Side-chain changes in a nanobody against 1,4-dihydroxy-2-naphthoyl-CoA hydrolase

The target was 1,4-dihydroxy-2-naphthoyl-CoA hydrolase from Oscillatoriales.

Target sequence: MTDLGYIYKRTIRFQDTDAAGVVYFANILAICHEAYEASLNQAGINLKSFFVNPDFAIPIVHASVDFRFPLFCGDQILIELNSEIINENSFKIQYEIGLDNSNQLIAEAITKHICINPKTRQRQPLPSAIIHWLEKA

Starting nanobody, numbered sequentially and not by an antibody scheme: EVQLVESGGGLVQPGGSLTLSCAASGFIADFDTLAWYRQAPGKKRELVAGVSRDRNTLHMDSVKGRFTISRDNAKNSVYLQMNSLRAEDTAVYYCAAIRFAKGILIYWGQGTLVTVSS

Computed backbone of the complex, before any changes:
Amino acid sequence: MTDLGYIYKRTIRFQDTDAAGVVYFANILAICHEAYEASLNQAGINLKSFFVNPDFAIPIVHASVDFRFPLFCGDQILIELNSEIINENSFKIQYEIGLDNSNQLIAEAITKHICINPKTRQRQPLPSAIIHWLEKA
Amino acid sequence: EVQLVESGGGLVQPGGSLTLSCAASGFIADFDTLAWYRQAPGKKRELVAGVSRDRNTLHMDSVKGRFTISRDNAKNSVYLQMNSLRAEDTAVYYCAAIRFAKGILIYWGQGTLVTVSS
Repeated sequence: MTDLGYIYKRTIRFQDTDAAGVVYFANILAICHEAYEASLNQAGINLKSFFVNPDFAIPIVHASVDFRFPLFCGDQILIELNSEIINENSFKIQYEIGLDNSNQLIAEAITKHICINPKTRQRQPLPSAIIHWLEKA
Repeated sequence: EVQLVESGGGLVQPGGSLTLSCAASGFIADFDTLAWYRQAPGKKRELVAGVSRDRNTLHMDSVKGRFTISRDNAKNSVYLQMNSLRAEDTAVYYCAAIRFAKGILIYWGQGTLVTVSS
């Protein structure tokens, strides 16, 4: 697992919460995707060309969230990304989520990604820019 | 439905100690997380300390070393031992029991006031 050297800071918004006033687990995945996008952007990867690319697509094929504590509107969180190349075509990102005034884990998420040809939908090798991003610490 | 009742709040001088107690009407073993939150006047409610089902504890930086959360399953109760109290600890303290298994359900107590002043 490689530390991508990126910490995403985010304040929980009212729209992230449900009727009970807490962040629903699916919304945590959306917030983690913001952090994934920010990490790609910080590494110099153009998000517009990354997500709309004729030569490759990198969809998420698995996602999970484990909560230890609930999150409420106004909570300030820090998300740290760690990466692992699974094989030549795939990788996973582990998201470690903490409150900014505590150094302890309050939630964890995982996403697994595969690289495919958008036209044929066959698996293909990860682009070199993505390998560079995954291998930077 | 679970009811949580806090007790042990009061007026204390700086440097003093208090023990907060939270009695539950349901089994506390049925919850994923038990926690204490606090709300000072004009501020949002904030986490103070918690304990997960896996016995992992969390104490916020502002209370580490001074406060200790504990649970007693036999008495169906959660405690917060507060030592070396400071003026900034003045708040209403709330007990919470959290369940993640069927969506996120939080049961709150009514709160107990802690005032730290000379």

All structures and effects on binding described here came from a prediction model, so they are plausible estimates and were not measured.

Trial 1 made the change T33W in the binder's first hypervariable loop, CDR1. The threonine hydrogen-bonded to the backbone of target R68 and rested against target F69. Predicted affinity was lower than for the starting design, which remained the parent, the design on which the next change was made. The model could not place the variant reliably. Tryptophan is far larger than threonine and probably did not fit so close to the target's backbone.

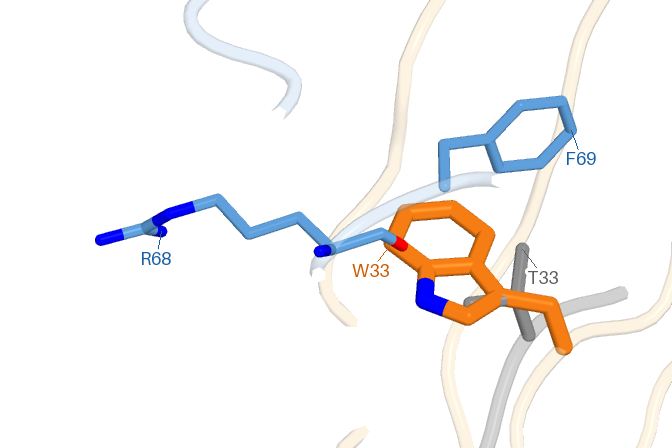
T33W beside target R68 and F69, with the old side chain in gray, the new one in orange and target residues in blue. Throughout, dashed lines are the polar contacts of just the one model drawn; the text follows the consensus of the predictions, so the two can differ.

Trial 2 tried T33A, removing the hydroxyl and methyl groups of the same threonine beside target R68 and F69. The variant ranked about level with the parent and was not kept. Alanine still touched F69, but the bond to R68 disappeared, as did the contact between binder L47 and F69. Either these contacts were worth little, or a smaller side chain made up for their loss.

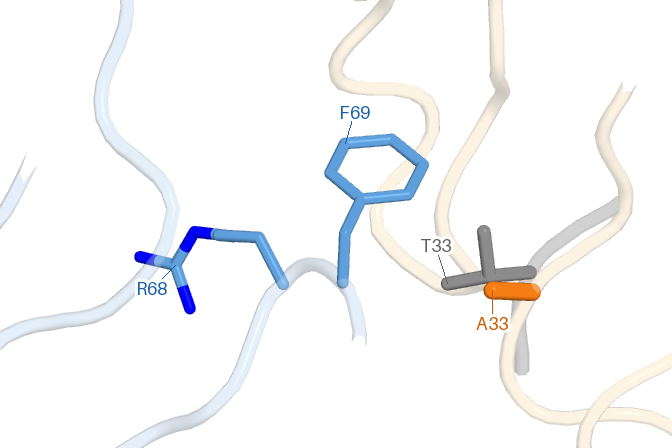
T33A beside target R68 and F69.

Trial 3 introduced N56R in CDR2, where the asparagine only grazed target R68. Predicted affinity hardly moved, and N56 stayed. No dependable pose emerged for the variant, so contacts could not explain why a long, positive side chain was tolerated near a target arginine.

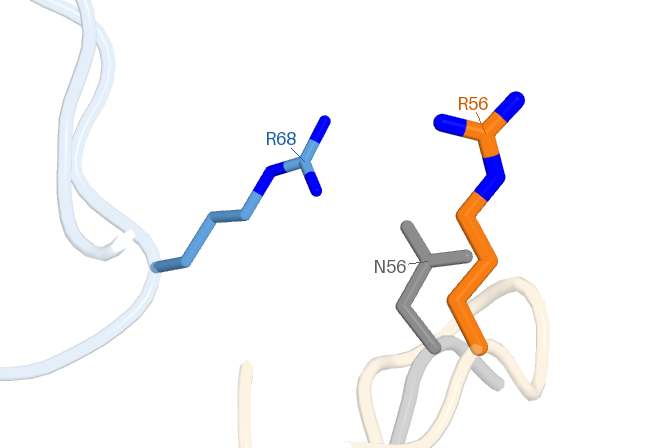
N56R near target R68.

Trial 4 made L58Y, also in CDR2, replacing a leucine that lay against target F69 and Q104. The modelled interaction got stronger, and this variant became the parent. Tyrosine kept both contacts, reached target S102 and I106, and hydrogen-bonded to target N101, although binder M60 lost touch with target L99 and S102. An aromatic ring with a polar tip probably suited a site with a phenylalanine on one side and a polar loop on the other.

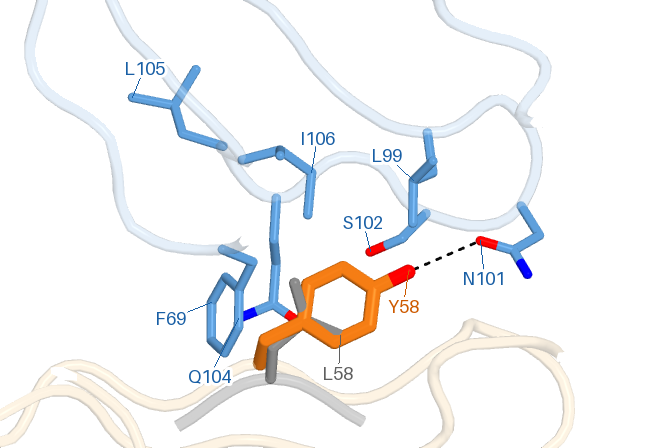
L58Y among target F69, N101, S102, Q104 and I106.

Trial 5 combined T33I in CDR1 with I106W in CDR3. Binder T33 bonded to the backbone of target R68 and touched F69, while binder I106 sat against target P70 and F72. The pair came out far behind in the prediction and was dropped. There was no trustworthy pose to inspect. Isoleucine would add bulk without a hydroxyl at position 33, and tryptophan might crowd P70 and F72, but the two effects could not be separated.

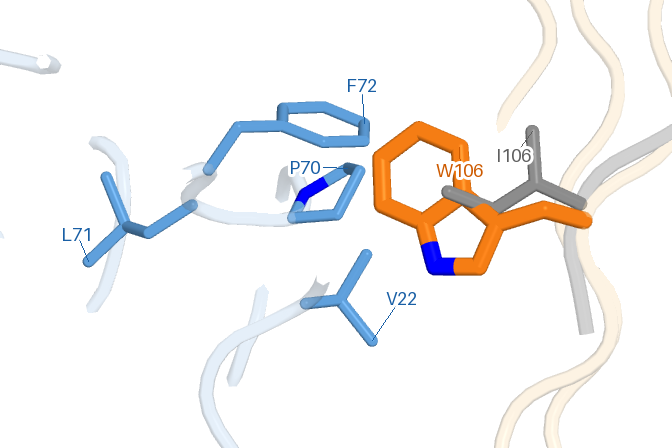
I106W, laid onto the parent's pose, near target V22, P70, L71 and F72.

Trial 6 tested T33S, again at the threonine that met target F69 and the backbone of R68. This variant ranked higher and was carried forward. Serine preserved both interactions, and binder N56 now leaned on target R68. One reading fitted the whole series at position 33: the hydroxyl helped, while extra bulk, even threonine's methyl group, had a cost. Alanine would then have given up the benefit and the cost together, whereas serine shed only the cost.

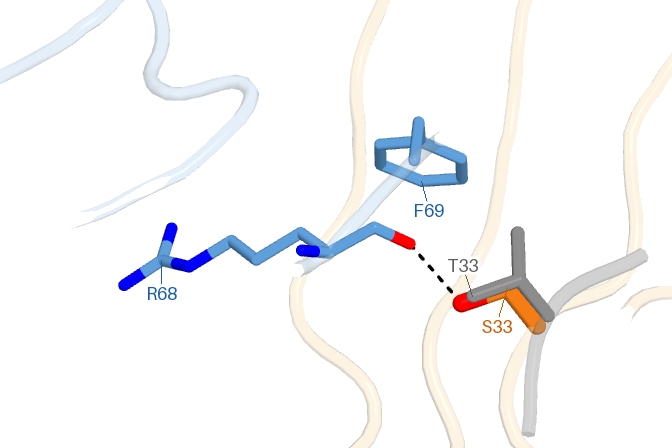
T33S beside target R68 and F69.

Trial 7 placed G50T in CDR2, at a glycine that made only glancing contact with target F69. By the model, the variant was much less likely to bind, so glycine stayed. No clear binding arrangement was found. A glycine with little contact can matter for the room it leaves, and a branched side chain here may have taken space needed by F69 or by neighbouring binder residues.

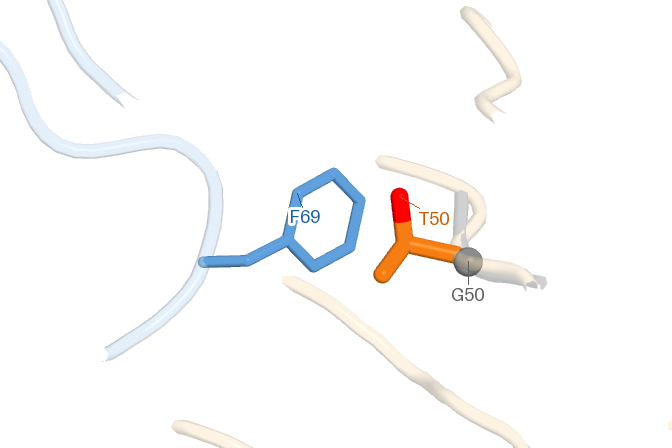
G50T, laid onto the parent's pose, next to target F69.

Trial 8 made A35L in CDR1, where the alanine's methyl group lay against target F69. Predicted affinity fell sharply, and the change was discarded. The model did not settle on a pose. Leucine often pairs well with an aromatic ring, but alanine already reached this one, so the added carbons probably had nowhere to go.

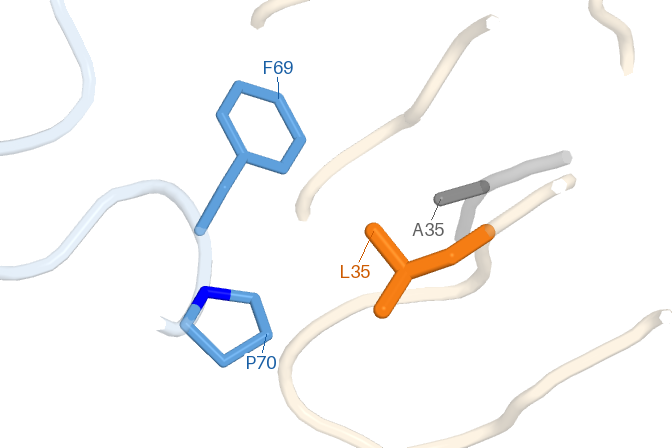
A35L beside target F69 and P70.

Trial 9 paired L34M in CDR1 with G50F in CDR2. Both original residues just brushed target F69. The variant ranked far below the parent, and neither change was kept. Its pose was uncertain. Crowding at position 50 would have been enough to explain the result, given trial 7, but the effect of methionine alone remained unknown.

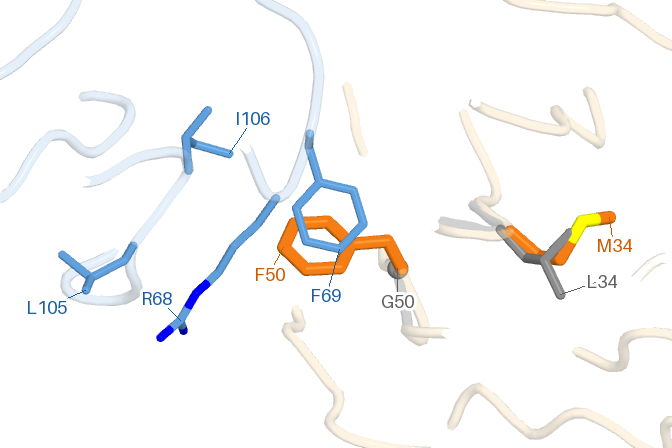
G50F and L34M, laid onto the parent's pose, with target R68, F69, L105 and I106.

Trial 10 turned to CDR3 with F100N. The phenylalanine spread across target F67, R68, F69 and P70. The modelled interaction weakened, and the parent stood. Asparagine retained only a faint contact with F67. A short polar amide presumably could not cover this largely nonpolar stretch as the broad ring had.

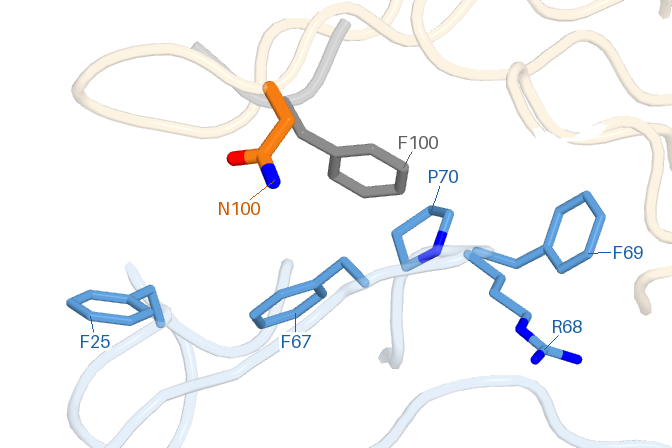
F100N with target F25, F67, R68, F69 and P70.

Trial 11 made S52Y in CDR2, at a serine on the very edge of contact with target F69. The prediction put the variant roughly even with the parent, which was retained. Tyrosine hydrogen-bonded to the backbone of target F67 and lay against R68, while binder N56 lost its own contact with R68. There appeared to be room for a ring here, but the gains may have been offset by that loss.

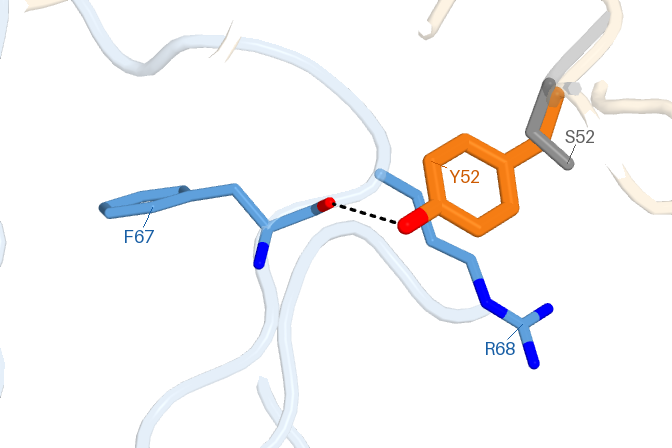
S52Y beside target F67 and R68.

Trial 12 joined H59F in CDR2 to I106R in CDR3. The histidine formed backbone hydrogen bonds with target S102 and Q104, and the isoleucine touched target P70 and F72. Predicted affinity was much lower, and both changes were left behind. The complex could not be modelled with confidence. Placing a charge against proline and phenylalanine seemed the likelier problem, since backbone bonds can survive a change of side chain, but neither change was tested alone.

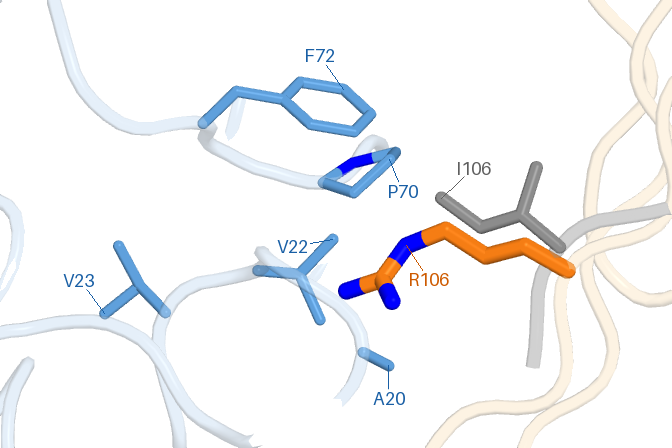
I106R, laid onto the parent's pose, near target V22, V23, P70 and F72.

Trial 13 tried F100L, replacing the CDR3 ring that covered target F67 through P70. The variant came out behind in the prediction, so F100 remained. Leucine contacted only F67, and binder Y58 lost its contact with target I106. Together with trial 10, this suggested that being hydrophobic was not enough at position 100, and that the size and flat shape of the ring mattered.

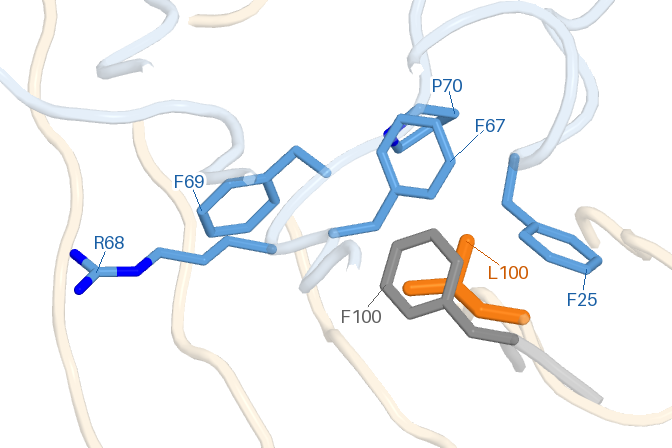
F100L with target F25, F67, R68, F69 and P70.

Trial 14 made Y58L, restoring the starting CDR2 residue in a parent that now carried S33. The tyrosine touched target F69, S102, Q104 and I106 and hydrogen-bonded to N101. The variant ranked lower, and tyrosine was kept. Leucine reached only F69 and Q104, and binder H59 lost its backbone bond to target S102, although binder M60 regained target L99. This mirrored trial 4 and supported the idea that tyrosine's longer reach helped hold CDR2 against the target loop.

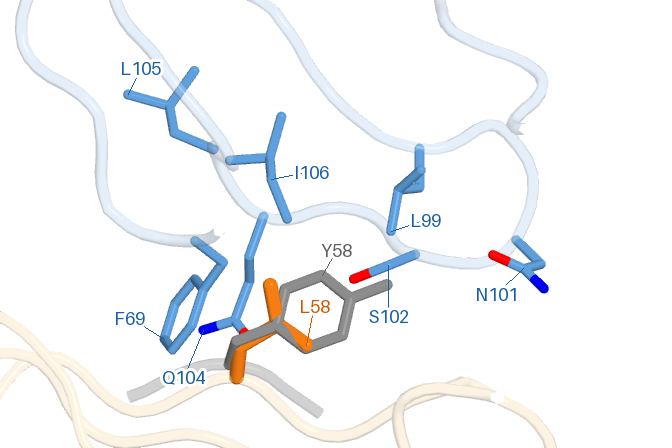
Y58L among target F69, L99, N101, S102, Q104 and I106.

Trial 15 tested G50A, adding a single methyl group to the CDR2 glycine that skimmed target F69. The modelled interaction became far weaker, and the change was rejected. Once more the model offered no reliable pose. Since even the smallest addition was costly, position 50 probably needed either the empty space or the backbone freedom of glycine.

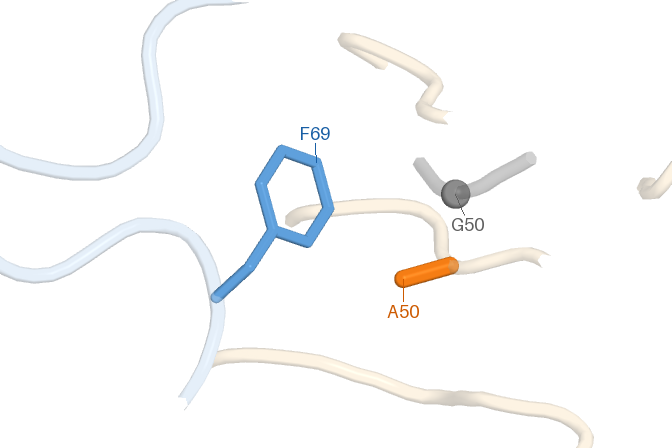
G50A next to target F69.

Trial 16 changed both CDR2 neighbours of Y58, with T57P and H59Y. T57 had a backbone hydrogen bond to target Q104, and H59 had such bonds to target S102 and Q104. The pair came out ahead in the prediction and formed the new parent. Both new residues kept those bonds. Elsewhere, binder S52 gained a hydrogen bond to target R68, and binder R55 settled against R68 despite their like charges. Binder N56 no longer packed against R68, and binder Y58 lost its bond to target N101 and its contact with target I106. Proline may have stiffened the backbone in a useful shape, but the mixed shifts in contacts gave no clear explanation, and neither change could be credited alone.

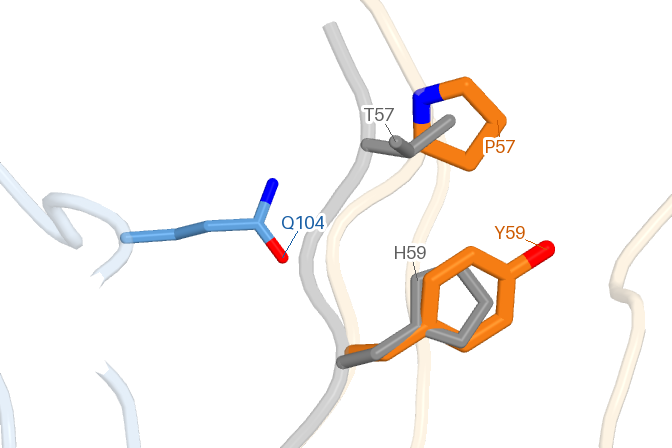
H59Y and T57P beside target Q104.

Trial 17 combined Y58L in CDR2 with I106V in CDR3. In this parent the tyrosine lay against target F69, S102 and Q104, and the isoleucine against target P70 and F72. The model judged the variant less likely to bind, and the parent was unchanged. Leucine lost S102 and valine lost F72, while new contacts arose between binder K44 and target G74 and between binder I104 and target F67. Both shorter side chains covered less of the target, but Y58L had already ranked lower alone, so valine's share was unclear.

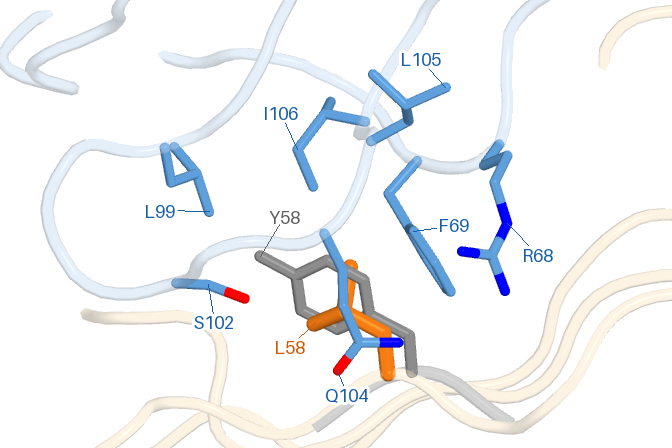
Y58L with target R68, F69, S102 and Q104.

Trial 18 made N56S in CDR2, where the asparagine now had a backbone hydrogen bond to target R68. Predicted affinity was about the same, and the change was not adopted. Serine made the same bond. As with arginine in trial 3, the identity of this side chain seemed to matter little, as might be expected of a contact made through the backbone.

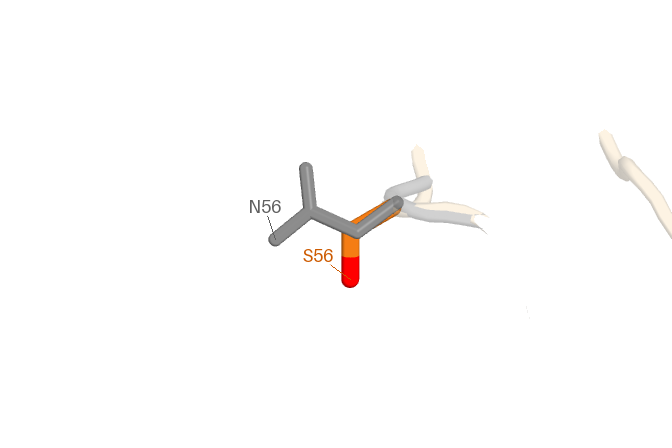
N56S, with no target residue close enough to be drawn.

The best design overall was the one from trial 16. It carried T33S, T57P, L58Y and H59Y, ranked far above the starting design, and had a confidently predicted interface.

Final sequence: EVQLVESGGGLVQPGGSLTLSCAASGFIADFDSLAWYRQAPGKKRELVAGVSRDRNPYYMDSVKGRFTISRDNAKNSVYLQMNSLRAEDTAVYYCAAIRFAKGILIYWGQGTLVTVSS

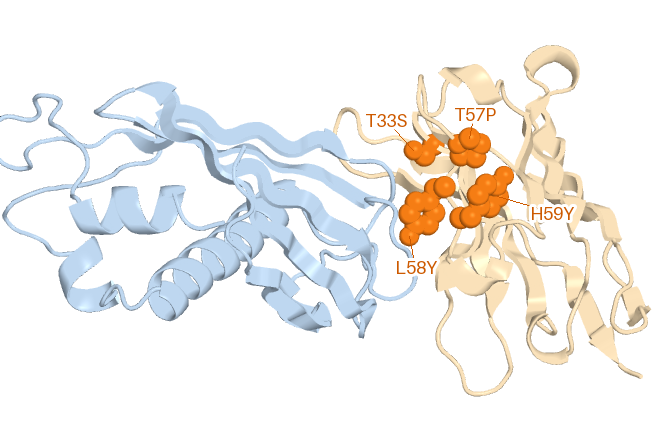
The whole final complex, with the target in pale blue, the binder in pale orange and the side chains that differ from the start as orange spheres.

Taken together, the predictions favored a binder that left room around target F69. That meant small binder residues nearby: glycine at 50, alanine at 35 and serine at 33, where a hydrogen bond reached the backbone of target R68. Beside these they favored aromatic rings, with binder F100 spanning target F67 through P70 and binder Y58 bridging target F69 and the loop containing S102 and Q104. Binder positions 57, 59 and 61 held that loop through backbone hydrogen bonds, with P57 and Y59 preferred as a pair. Target P70 and F72 were covered by binder Y37, I98, I106 and W108. Of these only I106 was varied, always alongside another change, so the case for keeping a medium-sized hydrophobic residue there was suggestive only.

The predictions argued against any side chain at binder position 50, added bulk at 33 or 35, and replacing the rings at 58 or 100 with smaller side chains. Binder positions 52 and 56 tolerated the changes tried, but gave no gain in predicted affinity.